Biochemist: The target is a type II toxin-antitoxin system death-on-curing family toxin from Actinomycetota.

Target sequence: MTEYLTLKQLITIACRVTASAEPPVRDWGLLESALARPQANIFGADAYPTVHEKVAALMHSLARNHALIDGNKRLAFMAAYMMYSLNGYELDPPSVDDGEEFVLAVARGDHEVPEIAKVLATWAAPFG

Starting nanobody: EVQLVESGGGLVQPGGSLRLSCAASGFWFDDDPTSWVRQAPGKGLEWIGRISINGKAFYNPSLQSLVTISRDNSKNTLYLQMNSLRAEDTATYYCARDFAVDFRKIFYWGQGTTVTVSS

A model of the two together, with the target as the first chain:
Amino acid sequence: MTEYLTLKQLITIACRVTASAEPPVRDWGLLESALARPQANIFGADAYPTVHEKVAALMHSLARNHALIDGNKRLAFMAAYMMYSLNGYELDPPSVDDGEEFVLAVARGDHEVPEIAKVLATWAAPFG
Amino acid sequence: EVQLVESGGGLVQPGGSLRLSCAASGFWFDDDPTSWVRQAPGKGLEWIGRISINGKAFYNPSLQSLVTISRDNSKNTLYLQMNSLRAEDTATYYCARDFAVDFRKIFYWGQGTTVTVSS
């Protein structure tokens, strides 16, 4: 069964990526919307059936929705990393630059969830 | 300052049990994912398992029946319970915490605690 990030966990991640004691949240509703998206249901079925699609949905929303004043791309990457970790995967891009460039492209609107899921699947390795 | 300190190692007879501790301090995130890893003399690193921020543990399948990872967040301490120990379990045991910031994964390692399984 898929494990999901909580709002408390996402807030803690936001504080960490911005090096702040208080998260620089611009819009709490957008933060909560991004958290809810991986569990979206369409006609009684998961909108995002695989762990890769679920993480991709989370990343897409966090990178694009501007829920924070600053640090949205870093939040999107670290939230994806942590959601994979909850589910037994290590997210490991080929390099720091590849990870950063990809999240920047997602933030620009260059990729939709299915494409993001394919990339993440190549970077995510089961623990061991 | 970020620190991980392992303890609880020592000499144990084959078939015995041992609980190792890993105390963490200086982290913003008390429940960051944390791993146990070991290195037998003259060998490479072997991953034992990891505990997620939700407390779910994942194990190396070859060791799963012998080890249990648990965490006490009130003490920021990770435990490795090992049972039915064999001579081949002789190793230095490390806890490691990966700490993702920005697009980088930063690893912190303890100094290790040595377990010797011997008659």

Structural biologist: All the structures and effects on binding we discuss are computed predictions, not laboratory measurements.

Biochemist: What do Phe99→Tyr and Asp102→Gly do in the binder's CDR3?

Structural biologist: Phe99 rests against target Arg16, and Asp102 forms a salt bridge with target Arg74. This candidate is predicted to bind much more tightly and becomes the reference, the design we build on. Tyr99 stays on Arg16, while Gly102 only grazes the target. Removing a side chain may ease the loop's fit, but the tyrosine could equally explain the gain.

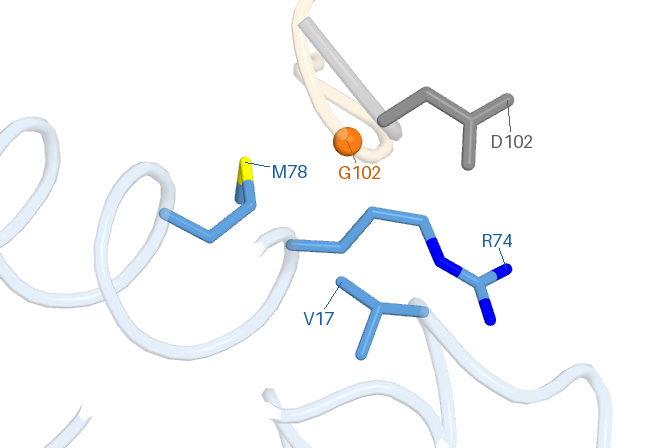
Asp102→Gly near target Val17, Arg74 and Met78, with the old side chain gray, the new residue orange and target residues blue. The close-ups each come from a single predicted structure, whose polar contacts are dashed; the text counts only contacts that most of the models share.

Biochemist: What about Ser52→Val in CDR2?

Structural biologist: Ser52 touches target Leu86. Predicted affinity is about the same, so the reference keeps serine. Valine also reaches target Ser85 and Phe127, but binder Asn54 loses its hydrogen bonds, perhaps cancelling the benefit.

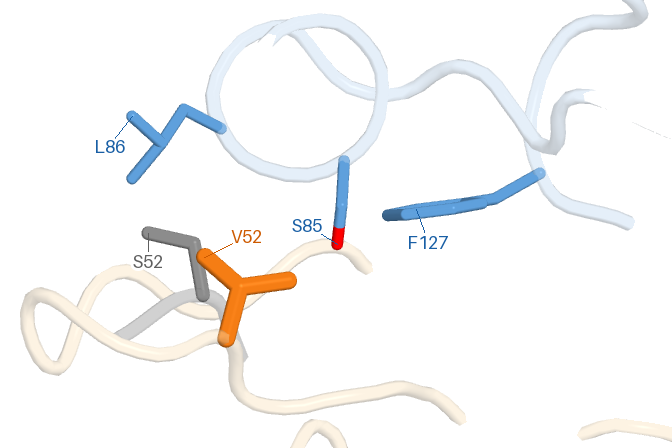
Ser52→Val beside target Ser85, Leu86 and Phe127.

Biochemist: And Tyr99→Glu with Phe103→Met?

Structural biologist: Tyr99 lies on target Arg16, and Phe103 sits against the target's helical Arg74, Phe77, Gly99, Glu100 and Val103. Predicted affinity is lower. Glu99 hardly meets Arg16 despite their opposite charges, and Met103 trades Arg74 for target Val96. Flat rings may suit these surfaces better, though either change could be responsible.

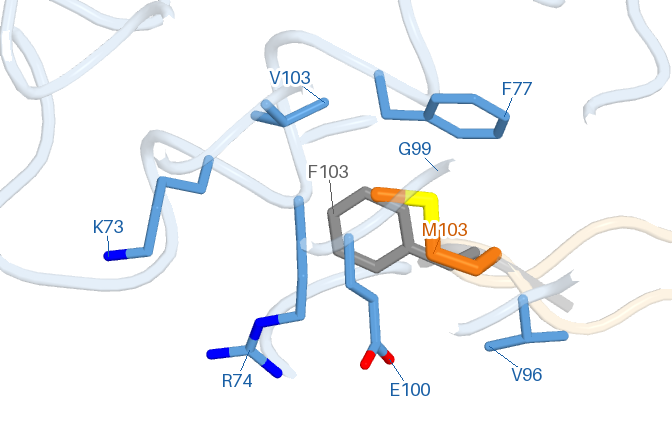
Phe103→Met among target Arg74, Phe77, Val96 and Val103.

Biochemist: How does Phe58→Asn fare in CDR2?

Structural biologist: Phe58 covers target Leu86, Asn87, Gly88 and Phe127. The modelled interface deteriorates sharply. Asn58 retains only Phe127, suggesting that a small polar side chain cannot span this patch.

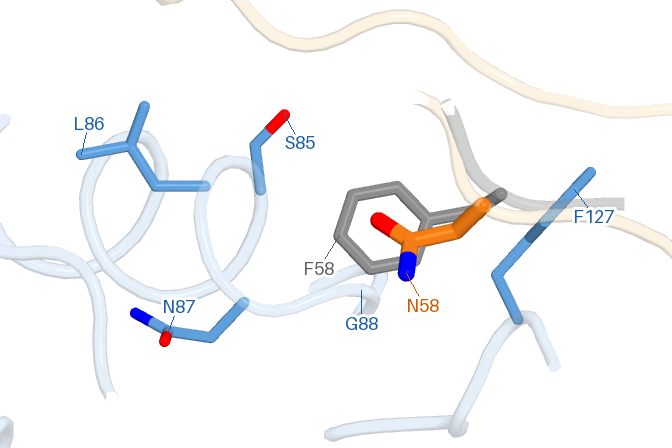
Phe58→Asn near target Leu86, Asn87, Gly88 and Phe127.

Biochemist: What happens with Asp98→Ile in CDR3?

Structural biologist: Asp98 hydrogen-bonds to target Tyr81 but sits near the similarly charged target Glu90. Predicted affinity is much higher, and Ile98 joins the reference. It merely brushes Tyr81, so the gain probably comes from removing charge repulsion.

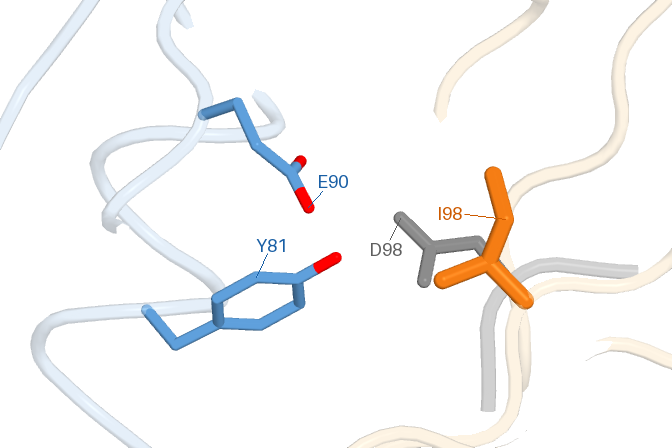
Asp98→Ile beside target Tyr81 and Glu90.

Biochemist: And Asn54→Arg in CDR2?

Structural biologist: Asn54 hydrogen-bonds to target Glu3 and Gln9 and touches Leu86. The candidate is predicted to bind more weakly. Arg54 leaves Leu86, yet forms a salt bridge with Glu3 and hydrogen bonds with Gln9 and the backbone of target Tyr4. These contacts don't readily explain the decline.

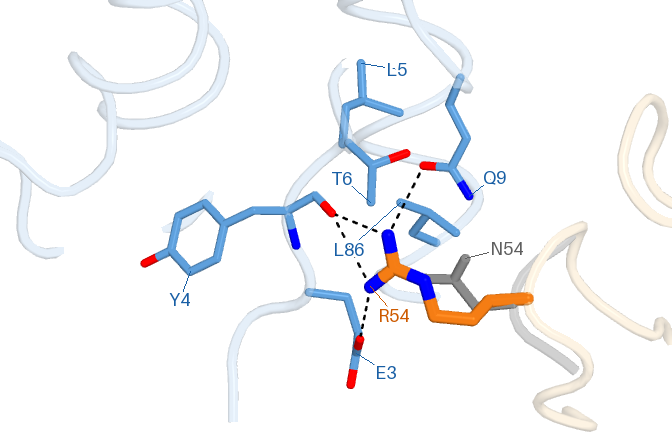
Asn54→Arg near target Glu3, Tyr4, Gln9 and Leu86.

Biochemist: What of Tyr99→Leu with Phe103→Lys?

Structural biologist: Tyr99 contacts target Arg16, and Phe103 the patch around target Phe77. By the model, this candidate is far less likely to bind. No reliable arrangement of the complex emerges, so its contacts are unknown. Losing both rings, or bringing positive charge near target Arg74, may be the cause.

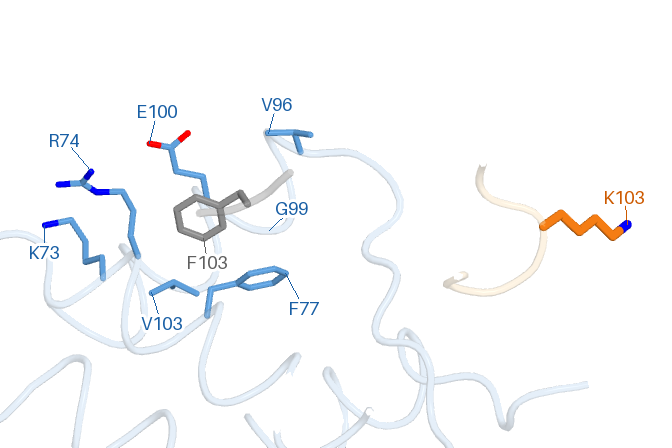
Phe103→Lys laid onto the reference's pose, near target Lys73, Arg74, Phe77 and Glu100.

Biochemist: How about Phe58→Leu with Gly102→Arg?

Structural biologist: Phe58 spans the target's Leu86 and Phe127 patch, while Gly102 skims target Val17, Arg74, Phe77 and Met78. The pair is predicted to be severely damaging, and the binder cannot be placed with confidence. Leucine may cover too little, or arginine may crowd and repel Arg74.

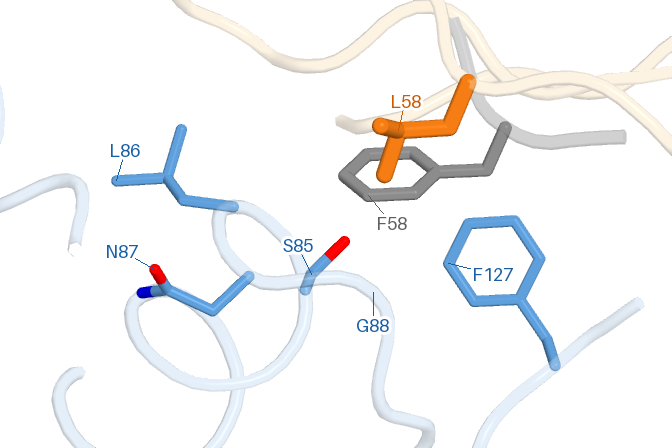
Phe58→Leu with target Leu86, Asn87, Gly88 and Phe127.

Biochemist: And Asn54→Trp with Gly102→Trp?

Structural biologist: Asn54 bonds to target Glu3 and Gln9, and Gly102 makes glancing contact around target Arg74. Predicted affinity is much lower. Trp54 meets target Leu5, Gln9, Ile13, Met82 and Leu86, and Trp102 meets target Lys73, Arg74, Phe77 and Val103. However, the hydrogen bonds vanish and binder Ser52 and Ile53 lose contacts, so the bulk may displace its neighbours.

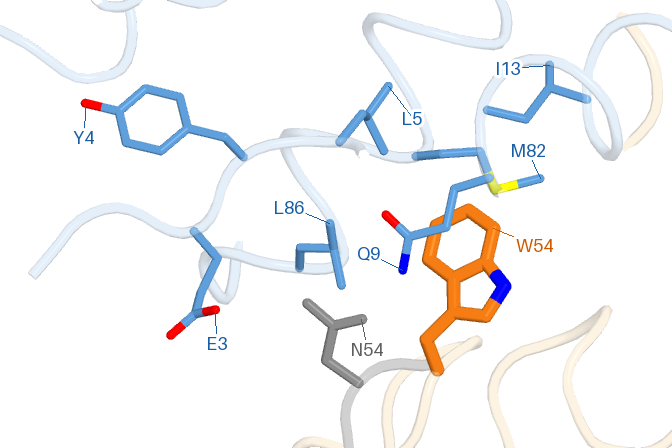
Asn54→Trp among target Leu5, Gln9, Ile13, Met82 and Leu86.

Biochemist: What does Ser52→Val do alongside Ala100→Val?

Structural biologist: Ser52 touches target Leu86, while Ala100 rests on target Tyr81 and makes a backbone hydrogen bond to target Arg16. The modelled interface improves, and both changes enter the reference. Val52 adds target Ser85 and Phe127, and Val100 keeps alanine's contacts. Since Val52 alone was neutral in an earlier reference, a snugger fit at 100 may help, alone or through the combination.

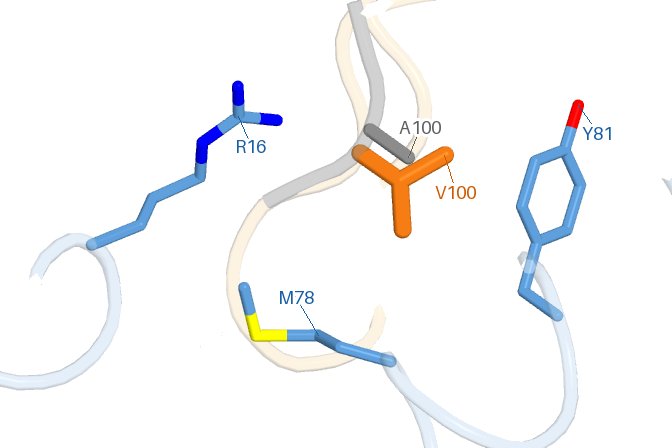
Ala100→Val near target Arg16, Met78 and Tyr81.

Biochemist: What about Ile98→Thr with Val100→Leu?

Structural biologist: Ile98 brushes target Tyr81, and Val100 leans on it while bonding to target Arg16. The candidate is less likely to bind, by the model. Thr98 makes only faint contact, and Leu100 adds target Phe77 and Met78 but loses the backbone bond. Leucine may push the loop out of position, though threonine could contribute.

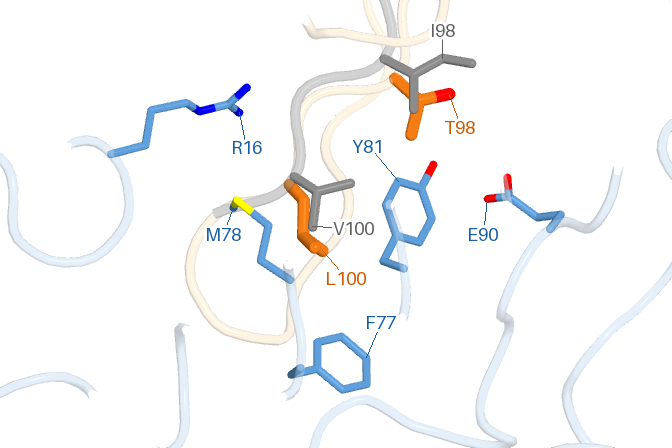
Val100→Leu and Ile98→Thr with target Arg16, Phe77, Met78, Tyr81 and Glu90.

Biochemist: And Val52→Ile with Tyr99→Phe?

Structural biologist: Val52 touches target Ser85, Leu86 and Phe127, and Tyr99 touches target Arg16. This candidate is predicted to bind much more weakly. Both replacements keep those partners, although binder Pro33 loses target Met82 and binder Val101 loses Arg16. The extra carbon or missing hydroxyl may shift the fit, but the contacts hardly explain so large a drop.

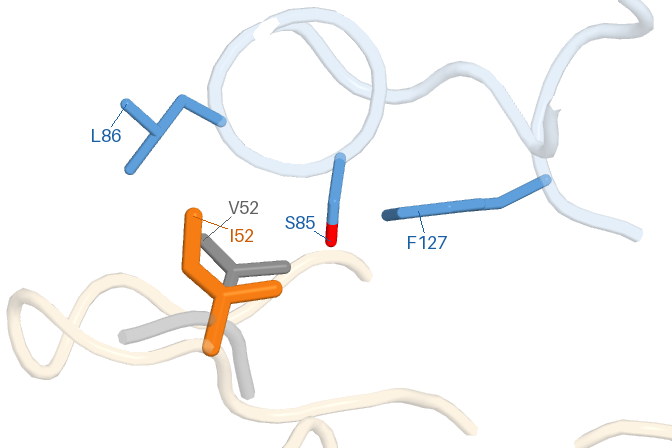
Val52→Ile beside target Ser85, Leu86 and Phe127.

Biochemist: How does Asp31→Tyr fare in CDR1?

Structural biologist: Asp31 lies against target Thr12. The change is predicted to be damaging. Tyr31 also reaches target Arg16 and Met82, but binder Ile53 loses Met82, so the ring may compete for an occupied surface.

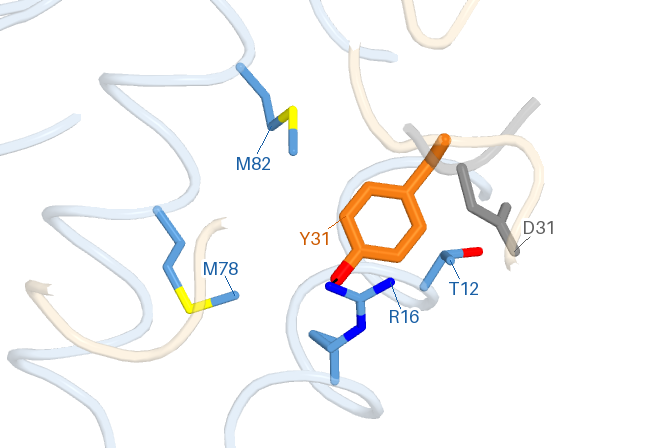
Asp31→Tyr near target Thr12, Arg16 and Met82.

Biochemist: What happens with Asn54→Tyr and Tyr99→Asp?

Structural biologist: Asn54 now touches only target Leu86, and Tyr99 remains on target Arg16. The modelled interface deteriorates greatly. Tyr54 hydrogen-bonds to target Thr6 and Gln9, but Asp99 finds no lasting partner. Losing the ring on Arg16 is a plausible cause, as is bulk at 54.

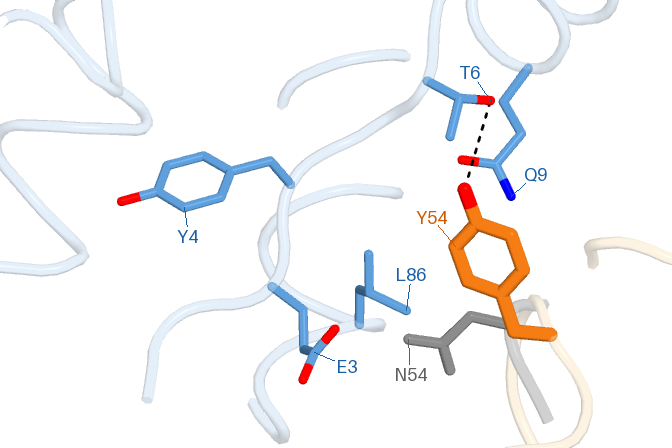
Asn54→Tyr near target Thr6, Gln9 and Leu86.

Biochemist: And Asp31→Glu with Val52→Asn?

Structural biologist: Asp31 meets target Thr12, and Val52 meets target Ser85, Leu86 and Phe127. Predicted affinity is lower, so the reference stands. Glu31 leaves Thr12, while Asn52 bonds to the backbone of Ser85 and Leu86 but loses Phe127. Those bonds may not repay the lost packing.

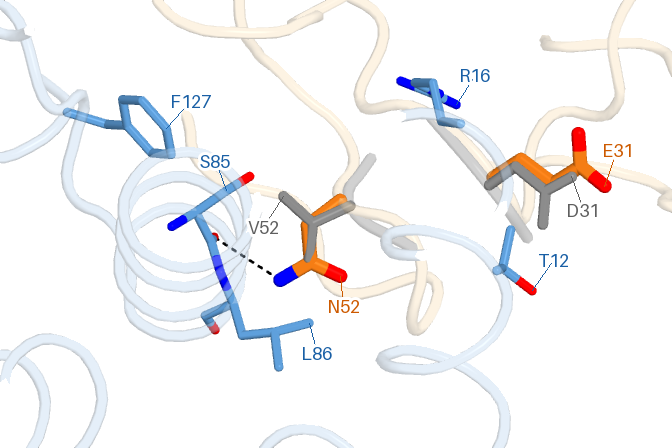
Val52→Asn and Asp31→Glu with target Thr12, Arg16, Ser85, Leu86 and Phe127.

Biochemist: Which design comes out best overall?

Structural biologist: The one carrying Ser52→Val, Asp98→Ile, Phe99→Tyr, Ala100→Val and Asp102→Gly. Its interface is confidently modelled, and its predicted affinity is much higher than the starting nanobody's.

Final sequence: EVQLVESGGGLVQPGGSLRLSCAASGFWFDDDPTSWVRQAPGKGLEWIGRIVINGKAFYNPSLQSLVTISRDNSKNTLYLQMNSLRAEDTATYYCARIYVVGFRKIFYWGQGTTVTVSS

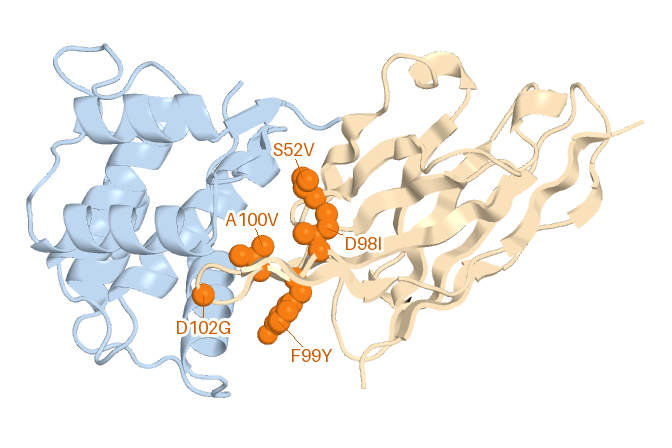
The whole final complex, with the target pale blue, the binder pale orange and side chains that differ from the start as orange spheres.

Biochemist: So what does this target want from a binder?

Structural biologist: The predictions favor aromatic rings at three binder positions: Phe58 by target Phe127, Tyr99 on target Arg16, and Phe103 by target Phe77, although only Phe58 is changed in isolation. They favor an uncharged residue at binder 98 near target Glu90 and, on evidence from paired changes, valines at 52 and 100 and glycine at 102. Salt bridges persist from binder Asp32 to target Arg16, and from binder Arg50 and Lys105 to target Glu90.

They disfavor replacing those rings, even with an acid facing Arg16, and enlarging binder residues 31, 54 or 102. Extra contacts often come at the expense of existing ones, and do not by themselves raise predicted affinity.